# Mutating an antibody Fv against a DUF771 domain-containing protein

The target was a DUF771 domain-containing protein from Bacilli: MQRFAIEVQVPIPEDKVLLSRADFEELKGKELSGVYWSMKDLEARTNKKSEWIKENILYPSEFKGILDVENGGFVYYPKVKGEKWVFHAQKMADFLDEYFHQIFNN

The starting Fv, with heavy chain (HC) and light chain (LC) each numbered sequentially: VH: EVQLQQSGPELVRPGASMKISCKASGYGSTIKFLNWVKQSHGKNLEWIGLIVSFLGITSYNQKFKGKATLTVDKSSSTAYMELLSLTSEDSAVYYCARTDFDPKKKLKYYYWGQGTTLTVSS VL: QAVVTQESALTTSPGETVTLTCRSSTGAVADGYSFNWVQEKPDHLFTGLIGGTSNRTPGVPARFSGSLIGDKAALTITGAQTEDEAIYFCALSHEVALVFGGGTKLTVL

This is the structural model for those sequences.
């Protein structure tokens, strides 16, 4: 029985990220395939600089625990100097919509 | 302020499965970050896992993978934990606990449900 | 995996200041780790007292405070009351996971 999955095989080289299959298929199904945000995109969307975004959104332990792709999330956290942040655009937007009032109402 | 109401006590047979509910009410009555905790023998607490309601992301203690399944119904602000293949070792009191986290003020709070007693009779 | 250790029991008197301690087997607390304190009263009544090591939950009496003393978390009750007789659990949190201590039974005589 051969099901040649049109499944994307993703090796883990230095300049690649690993997404869960569920997250990858969700991205493709929403016609946002290849729509990833960089830190610059996130700065534009939030009107905040990267240092603020890191301190208030990305580095808090509880948020990292759910956002980091290594924990089943949708944000690639750079591990070595020169690596870039990568965000799943739709999921990041949903996260910001839910937490906007807590991030700014303080 | 946040109120967590869990389903009532259960008596079940070994091998069955069962589902415990946890409903949020009151001001800010969303689930957001909801933990589940097992209390054995009246004092030993173990973290089972967490569900993030608006993303559907779950995180499990390795010990409970395959035993517990966490889900949420956002429309009713109700979370569920399903326990599978019950044995006498699953007899315990189970709690839901919501984490309220304010990253800007670096504040963290936990609000606990009243607990659900599960008895698995053999 | 960390082991969280607490005193098994402490006794105090009304009006006294008592401090419960909580220690992780991994030693000093690194960034992204915090201790939390939960009170258990009879009939499985759980009340979150302290989160994020020192953050008193809204509605918790001001006599409860949380701090770090060296490599230990501390729950201090300034002016203990008879209703503070309970079991107090400490939990170490990192990212989303929690590791609980064995609990301290506080008796107020």
């Amino acid at each position: 029985m051969q099901r040649f999955a049109i499944e994307v095989q993703v090796p883990i080289p230095e300049d690649k990220v690993l997404l869960s299959r569920a997250d990858f298929e969700e991205l493709k199904g929403k016609e946002l395939s290849g729509v990833y945000w960089s830190m610059k995109d996130l700065e534009a969307r939030t009107n905040k600089k990267s240092e603020w975004i890191k301190e208030n959104i990305l580095y808090p332990s509880e948020f990292k625990g759910i956002l980091d792709v290594e924990n089943g999330g949708f944000v690639y956290y750079p591990k070595v100097k020169g690596e870039k942040w990568v965000f799943h655009a739709q999921k990041m937007a949903d996260f910001l919509d839910e937490y906007f009032h807590q991030i700014f109402n303080n | 302020e946040v109120q967590l109401q869990q389903s009532g006590p259960e008596l079940v047979r070994p091998g069955a499965s069962m589902k415990i509910s946890c409903k949020a009410s009151g001001y800010g009555s969303t689930i957001k970050f909801l933990n589940w905790v097992k209390q054995s023998h009246g004092k030993n607490l173990e973290w089972i896992g967490l569900i993030v309601s608006f993303l559907g992301i779950t995180s499990y203690n390795q010990k409970f993978k395959g035993k517990a399944t966490l889900t949420v119904d956002k429309s009713s602000s109700t979370a569920y934990m399903e326990l599978l293949s019950l044995t006498s070792e699953d007899s315990a009191v189970y709690y839901c606990a919501r984490t309220d986290f304010d990253p800007k003020k670096k504040l963290k709070y936990y609000y606990w449900g009243q607990g659900t007693t599960l008895t698995v009779s053999s | 995996q960390a082991v969280v250790t607490q005193e098994s029991a402490l006794t105090t008197s009304p009006g006294e200041t008592v401090t419960l301690t909580c220690r992780s087997s991994t030693g000093a607390v690194a960034d992204g780790y915090s201790f939390n304190w939960v009170q258990e009263k009879p009939d499985h009544l759980f009340t979150g007292l302290i989160g994020g090591t020192s953050n008193r939950t809204p509605g918790v009496p001001a006599r409860f405070s949380g701090s770090l003393i060296g490599d230990k978390a501390a729950l201090t009750i300034t002016g203990a009351q008879t209703e503070d007789e309970a079991i107090y659990f400490c939990a170490l949190s990192h990212e989303v996971a929690l590791v609980f201590g064995g609990g301290t039974k506080l008796t107020v005589l």

All structures and binding outcomes described here were predicted by a model rather than measured.

Mutant 1. In the predictions, LC G32D appeared to be neutral for binding. The backbone of Gly32, in CDR-L1, had formed a hydrogen bond with target Ser61, which the aspartate only grazed. Elsewhere, HC Asp102 gained a hydrogen bond to target Asn105, so the lost bond was perhaps dispensable or offset. The starting design remained the parent sequence.

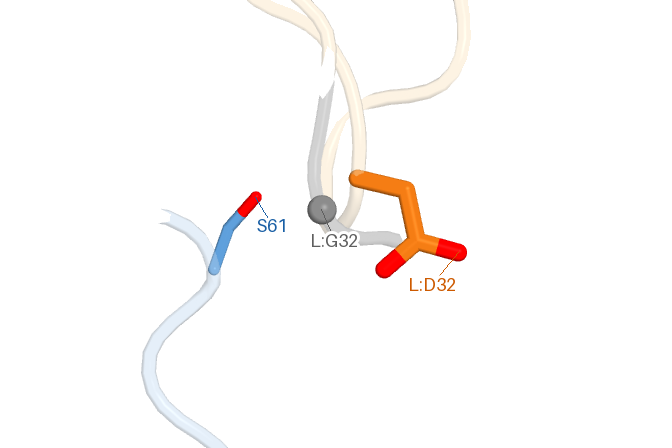
LC G32D beside target Ser61, with the old side chain in gray, the new one in orange and the target in blue. Only one of the repeated predictions is pictured each time, with dashes for its possible hydrogen bonds; a bond that most other predictions lack is treated as absent in the text.

Mutant 2. Against the parent sequence, HC K32F with HC F54I likely tied on predicted binding, and neither was kept. Position 32 in CDR-H1 hardly reached the target in either form. In CDR-H2, Phe54 had rested against target Phe95, Glu98 and Tyr99, whereas isoleucine retained only Glu98. HC Leu55 moved from target Phe74 to Phe95, possibly covering for the missing ring.

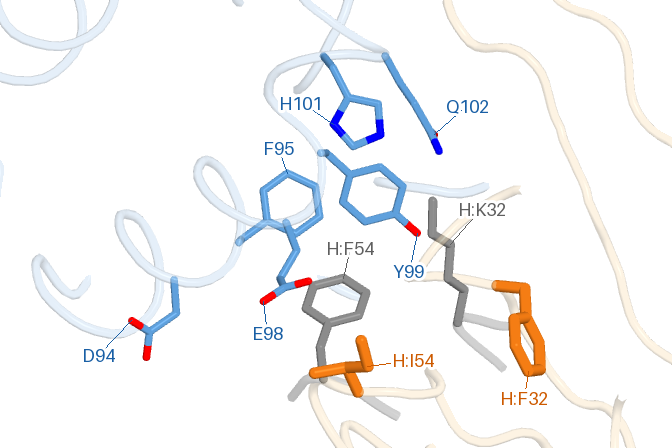
HC F54I and HC K32F, with target residues including Phe95, Glu98, Tyr99 and Gln102.

Mutant 3. After LC G32A, the computed affinity was about the same, and the parent sequence stood. Alanine, like aspartate, gave up the backbone hydrogen bond to target Ser61. Similar results from a small nonpolar residue and a charged one suggested that this bond mattered little.

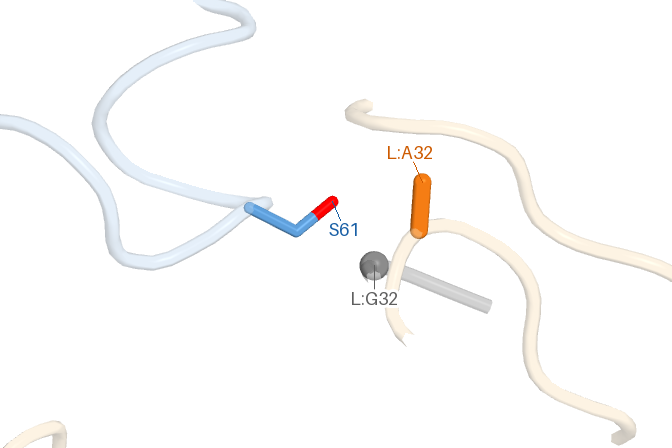
LC G32A beside target Ser61.

Mutant 4. With HC I31N in place, the Fv was predicted to bind better. Ile31 in CDR-H1 had lacked a stable partner, but asparagine lay against target Glu98 and Tyr99 and hydrogen-bonded to the Glu98 backbone. A small amide probably suited this polar part of the helix better than a hydrocarbon. Nearby, HC Leu55 and Val52 took over target Phe95 and Tyr99, respectively, from HC Phe54. This mutant became the parent sequence.

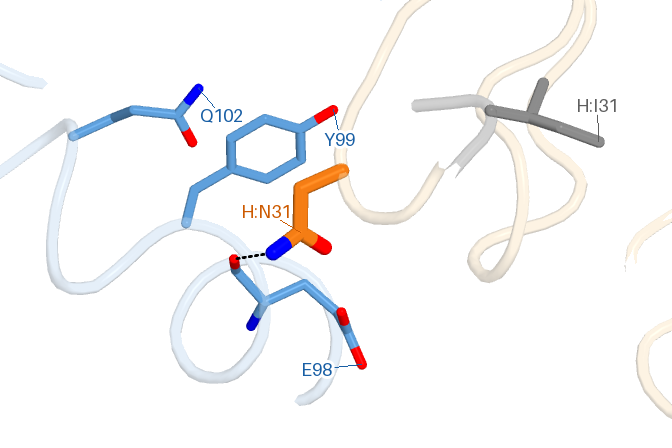
HC I31N with target Glu98, Tyr99 and Gln102, the old binder overlaid on the new pose.

Mutant 5. In the model, HC K32W with LC G32N appeared to compromise binding, and the pair was dropped. Tryptophan, like lysine, merely brushed target Tyr99, while LC Asn32 lost the backbone bond to target Ser61. That loss had been tolerated before, so the contacts did not explain the decline.

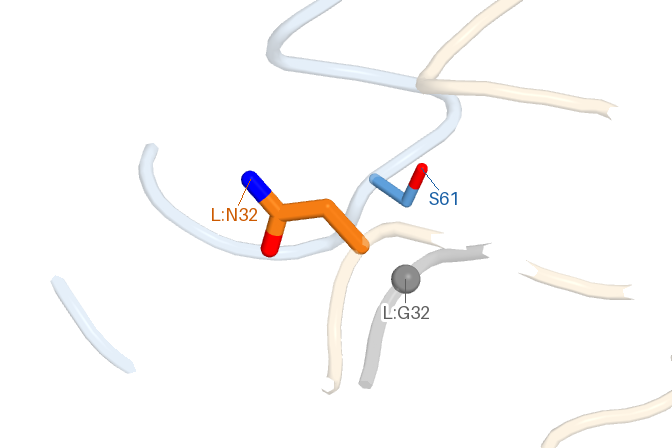
LC G32N beside target Ser61.

Mutant 6. HC V52N likely lost to the parent sequence on predicted binding and was not kept. Val52 in CDR-H2 had nestled against target Ile66 and Tyr99. Asparagine traded that packing for a hydrogen bond to Tyr99, apparently a poor exchange on a largely hydrophobic patch.

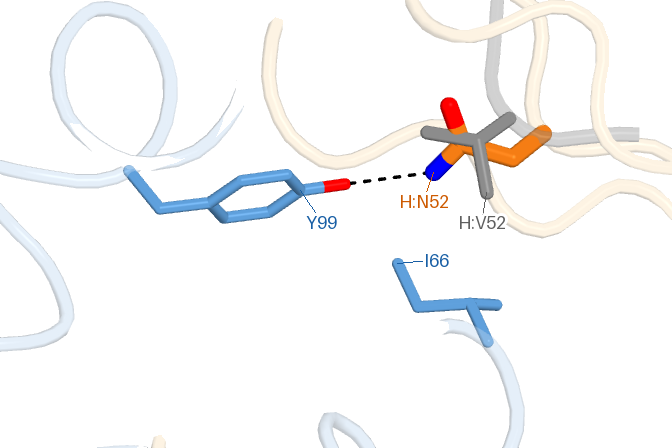
HC V52N with target Ile66 and Tyr99.

Mutant 7. After HC V52I and HC K104I, the predicted affinity was far lower, and both were discarded. Ile52 held target Ile66 but not Tyr99. In CDR-H3, Ile104 replaced lysine's hydrogen bond to target Asn56 with packing against target Trp52 and Phe100. The pose shifted, and HC Asn31 lost its bond to target Glu98. Either mutation could have caused the disruption.

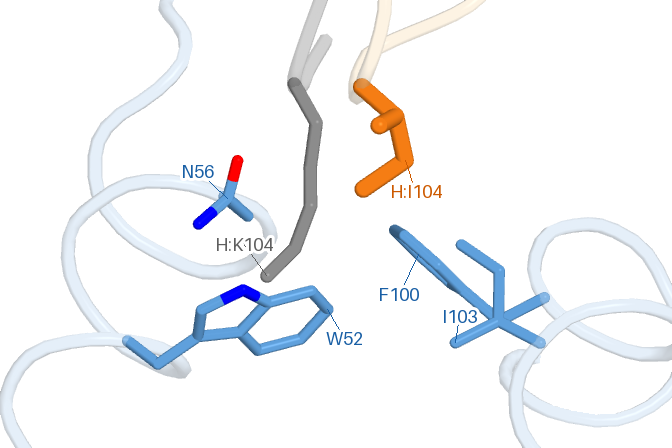
HC K104I with target Trp52, Asn56, Phe100 and Ile103, the old binder overlaid on the new pose.

Mutant 8. With HC V52Y and HC S59Q in place, the modelled Fv plausibly bound worse, so neither was retained. Tyr52 kept target Ile66 but exchanged Tyr99 for Phe95. Gln59, also in CDR-H2, preserved serine's hydrogen bond to the target Asn71 backbone and reached that of Gly65 too. However, HC Leu55 left target Tyr99 and HC Asn31 lost its bond to target Glu98, perhaps because the bulky tyrosine displaced them.

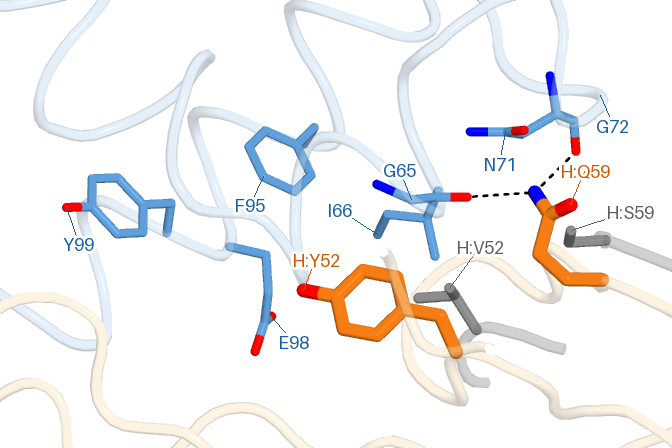
HC V52Y and HC S59Q, with target residues including Gly65, Ile66, Asn71, Phe95 and Tyr99.

Mutant 9. Retried on the parent sequence carrying HC I31N, LC G32D appeared neutral for predicted binding and was not adopted. The bond to target Ser61 vanished and aspartate found no lasting partner, further evidence that this contact was expendable.

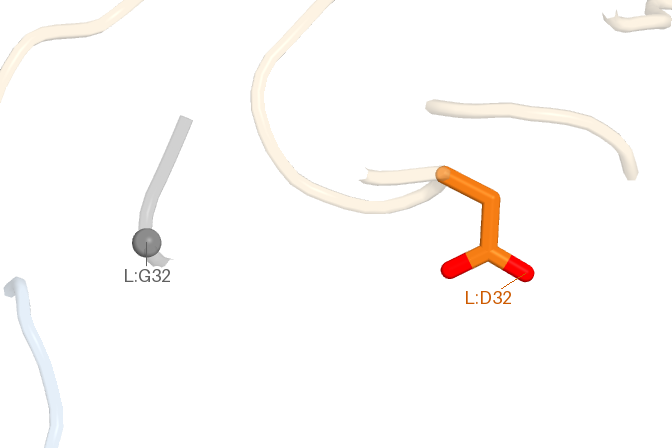
LC G32D, with the old binder overlaid on the new pose and no target residue near enough to draw.

Mutant 10. Against the parent sequence, HC I57L with HC S59E likely lost on computed binding and was set aside. Ile57 in CDR-H2 had bridged target Ile66 and Phe74, but leucine reached only Phe74. Glu59 lost the bond to the target Asn71 backbone, possibly because a carboxylate cannot donate a hydrogen bond as serine can. HC Lys32 gained a salt bridge to target Glu98, while HC Asn31 let go of that residue.

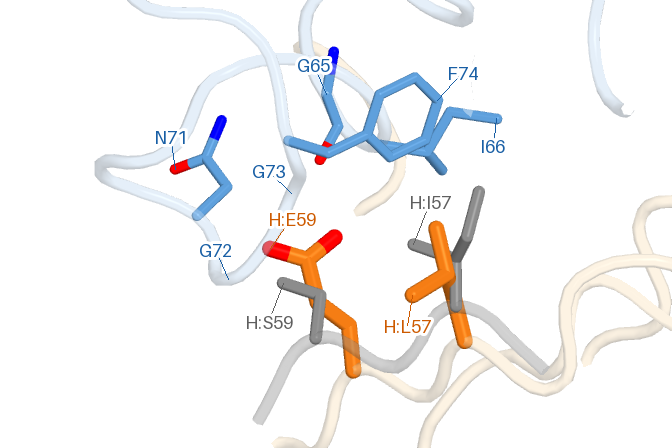
HC I57L and HC S59E, with target residues including Gly65, Ile66, Asn71 and Phe74.

Mutant 11. After HC K104R and LC E95D, the expected affinity was far lower, and the parent sequence was unchanged. Arginine kept the hydrogen bond to target Asn56 and added contacts with Trp52 and Ile103. In CDR-L3, Glu95 had made a salt bridge to target Lys64 and hydrogen bonds to Ser61 and Asn71, whereas the shorter aspartate only leaned on Gly65. Lost reach was a plausible cause, though neither mutation was tested alone.

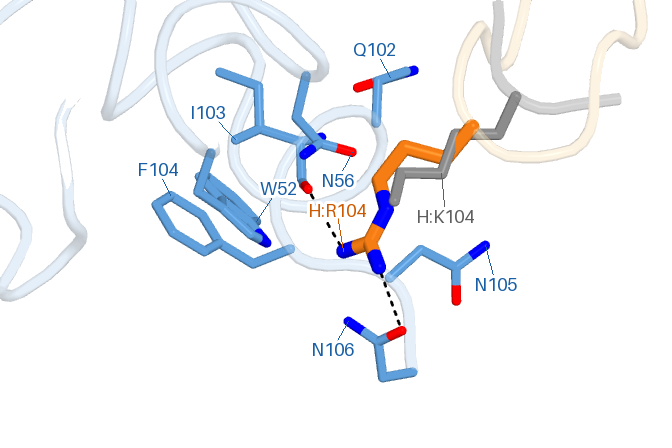
HC K104R, with target residues including Trp52, Asn56 and Ile103.

Mutant 12. With HC L55G and LC G32H in place, the Fv was predicted to bind worse, and both were dropped. Leu55 in CDR-H2 had covered target Asp94, Phe95, Glu98 and Tyr99, a helix face that glycine had no side chain to reach. LC His32 lost the bond to target Ser61. Since that bond had seemed expendable, the missing leucine was the likelier cause.

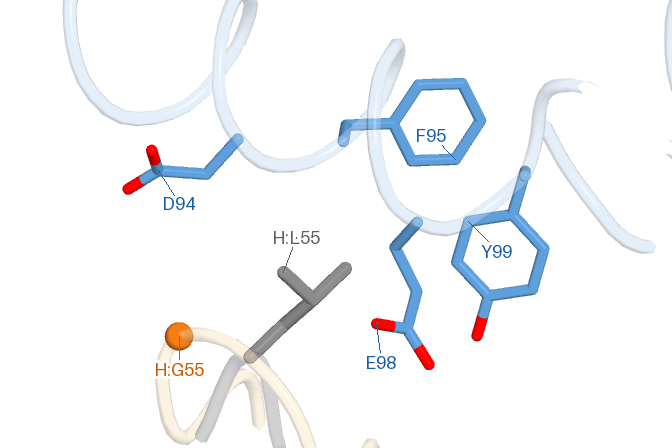
HC L55G with target Asp94, Phe95, Glu98 and Tyr99.

Mutant 13. In the predictions, HC P103V appeared to boost binding. Valine preserved proline's packing against target Pro60 and Phe63, and the CDR-H3 backbone gained hydrogen bonds to target Gln102 at Val103 and Phe101. Replacing proline frees a backbone NH and relaxes the loop, which may have allowed this pairing. HC Asn31 lost its bond to target Glu98, but the mutant became the parent sequence.

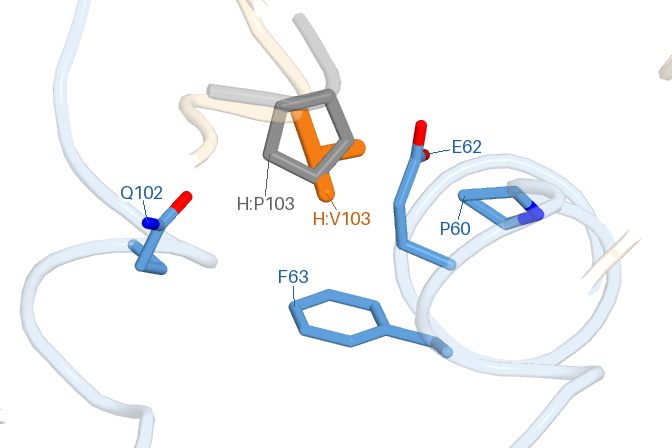
HC P103V with target Pro60, Glu62, Phe63 and Gln102.

Mutant 14. Against the parent sequence, HC S59N with LC G32S likely won on predicted binding, and both were carried forward. Asn59 bonded to the backbone of target Gly65 instead of Asn71, while resting against Asn71. LC Ser32 gave up the bond to target Ser61, and HC Asn31 regained its bond to target Glu98. Earlier ties at LC position 32 pointed toward Asn59 as the contributor, but no mutant isolated it.

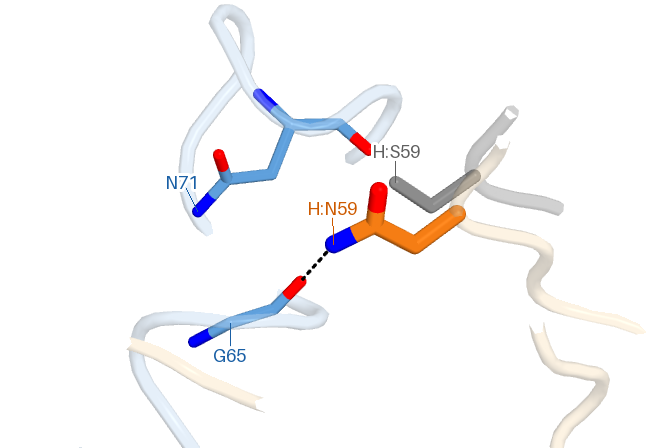
HC S59N with target Gly65 and Asn71.

Mutant 15. After LC E95G, the modelled affinity was lower, so glutamate stayed. Glycine only skimmed target Ser61 and Glu62, losing the salt bridge to Lys64 and the hydrogen bond to Asn71. Together with mutant 11, this suggested that the position needed both negative charge and length.

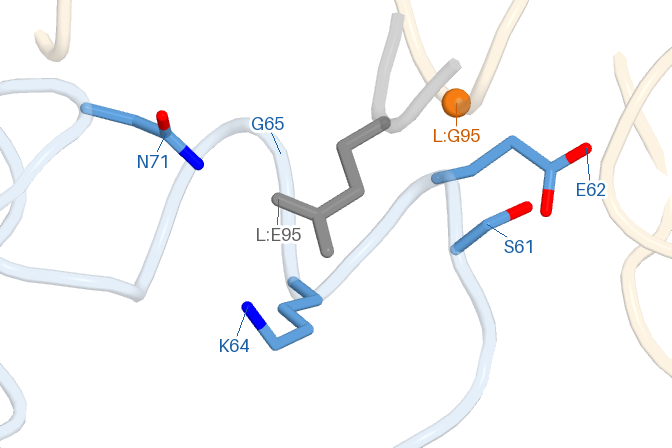
LC E95G with target Ser61, Glu62, Lys64, Gly65 and Asn71.

Mutant 16. With HC F33N in place, the Fv was predicted to bind far worse, and the mutation was rejected. Phe33 in CDR-H1 had pressed against target Glu62 and Ile66, whereas asparagine made only glancing contact with Ile66 and Tyr99. HC Asn31 and Val52 also lost interactions with target Tyr99, suggesting that the ring had both filled space and supported its neighbours.

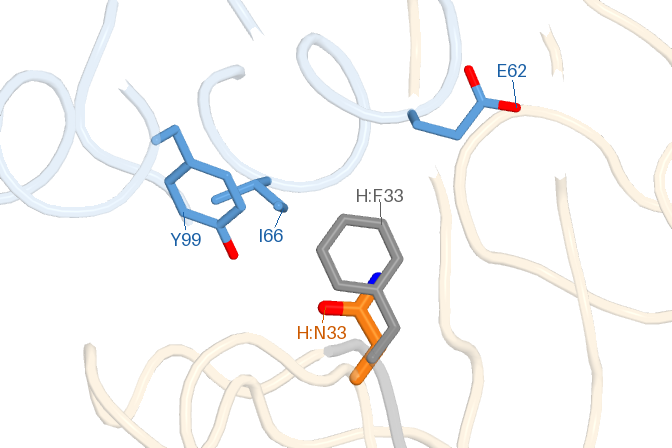
HC F33N with target Glu62, Ile66 and Tyr99.

The best design was mutant 14, carrying HC I31N, HC S59N, HC P103V and LC G32S. It was predicted to bind far better than the starting Fv, with a confidently modelled interface.

Its sequence was: VH: EVQLQQSGPELVRPGASMKISCKASGYGSTNKFLNWVKQSHGKNLEWIGLIVSFLGITNYNQKFKGKATLTVDKSSSTAYMELLSLTSEDSAVYYCARTDFDVKKKLKYYYWGQGTTLTVSS VL: QAVVTQESALTTSPGETVTLTCRSSTGAVADSYSFNWVQEKPDHLFTGLIGGTSNRTPGVPARFSGSLIGDKAALTITGAQTEDEAIYFCALSHEVALVFGGGTKLTVL

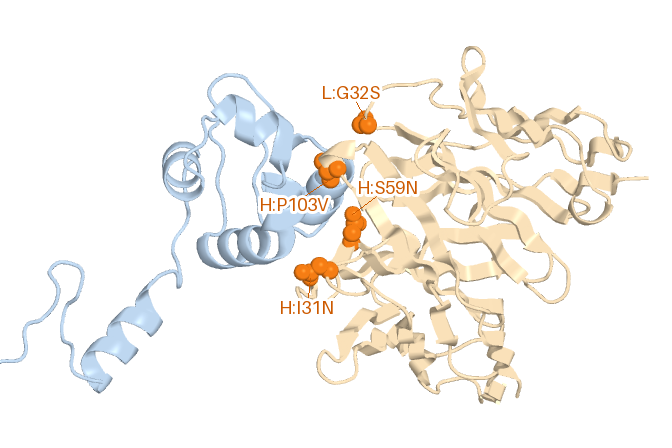
The final complex, with the target in pale blue, the Fv in pale orange and the side chains that differ from the start as orange spheres.

Overall, the predictions favored a hydrophobic core over target Phe63, Ile66, Phe74, Phe95 and Tyr99. The HC supplied it through aromatic rings at Phe33 and Phe101, a compact Val52, and aliphatic Leu55 and Ile57. Single mutations supported Phe33 and Val52 most directly, while Phe101 was never varied.

Around that core, they favored hydrogen bonds involving backbone: short amides at HC positions 31 and 59 facing target Glu98 and Gly65, and valine over proline at HC position 103 facing target Gln102. LC position 95 was best served by a long acidic side chain reaching target Lys64, and the unmutated HC Lys108 paired with target Glu62. LC position 32 tolerated several substitutions.

The predictions disfavored small polar residues in the core and a shortened LC position 95. On the weaker evidence of paired mutations, they also argued against enlarging HC Val52, stripping HC Leu55 or placing an acid at HC position 59. New contacts at HC position 104 did not rescue mutants that had lost established ones elsewhere.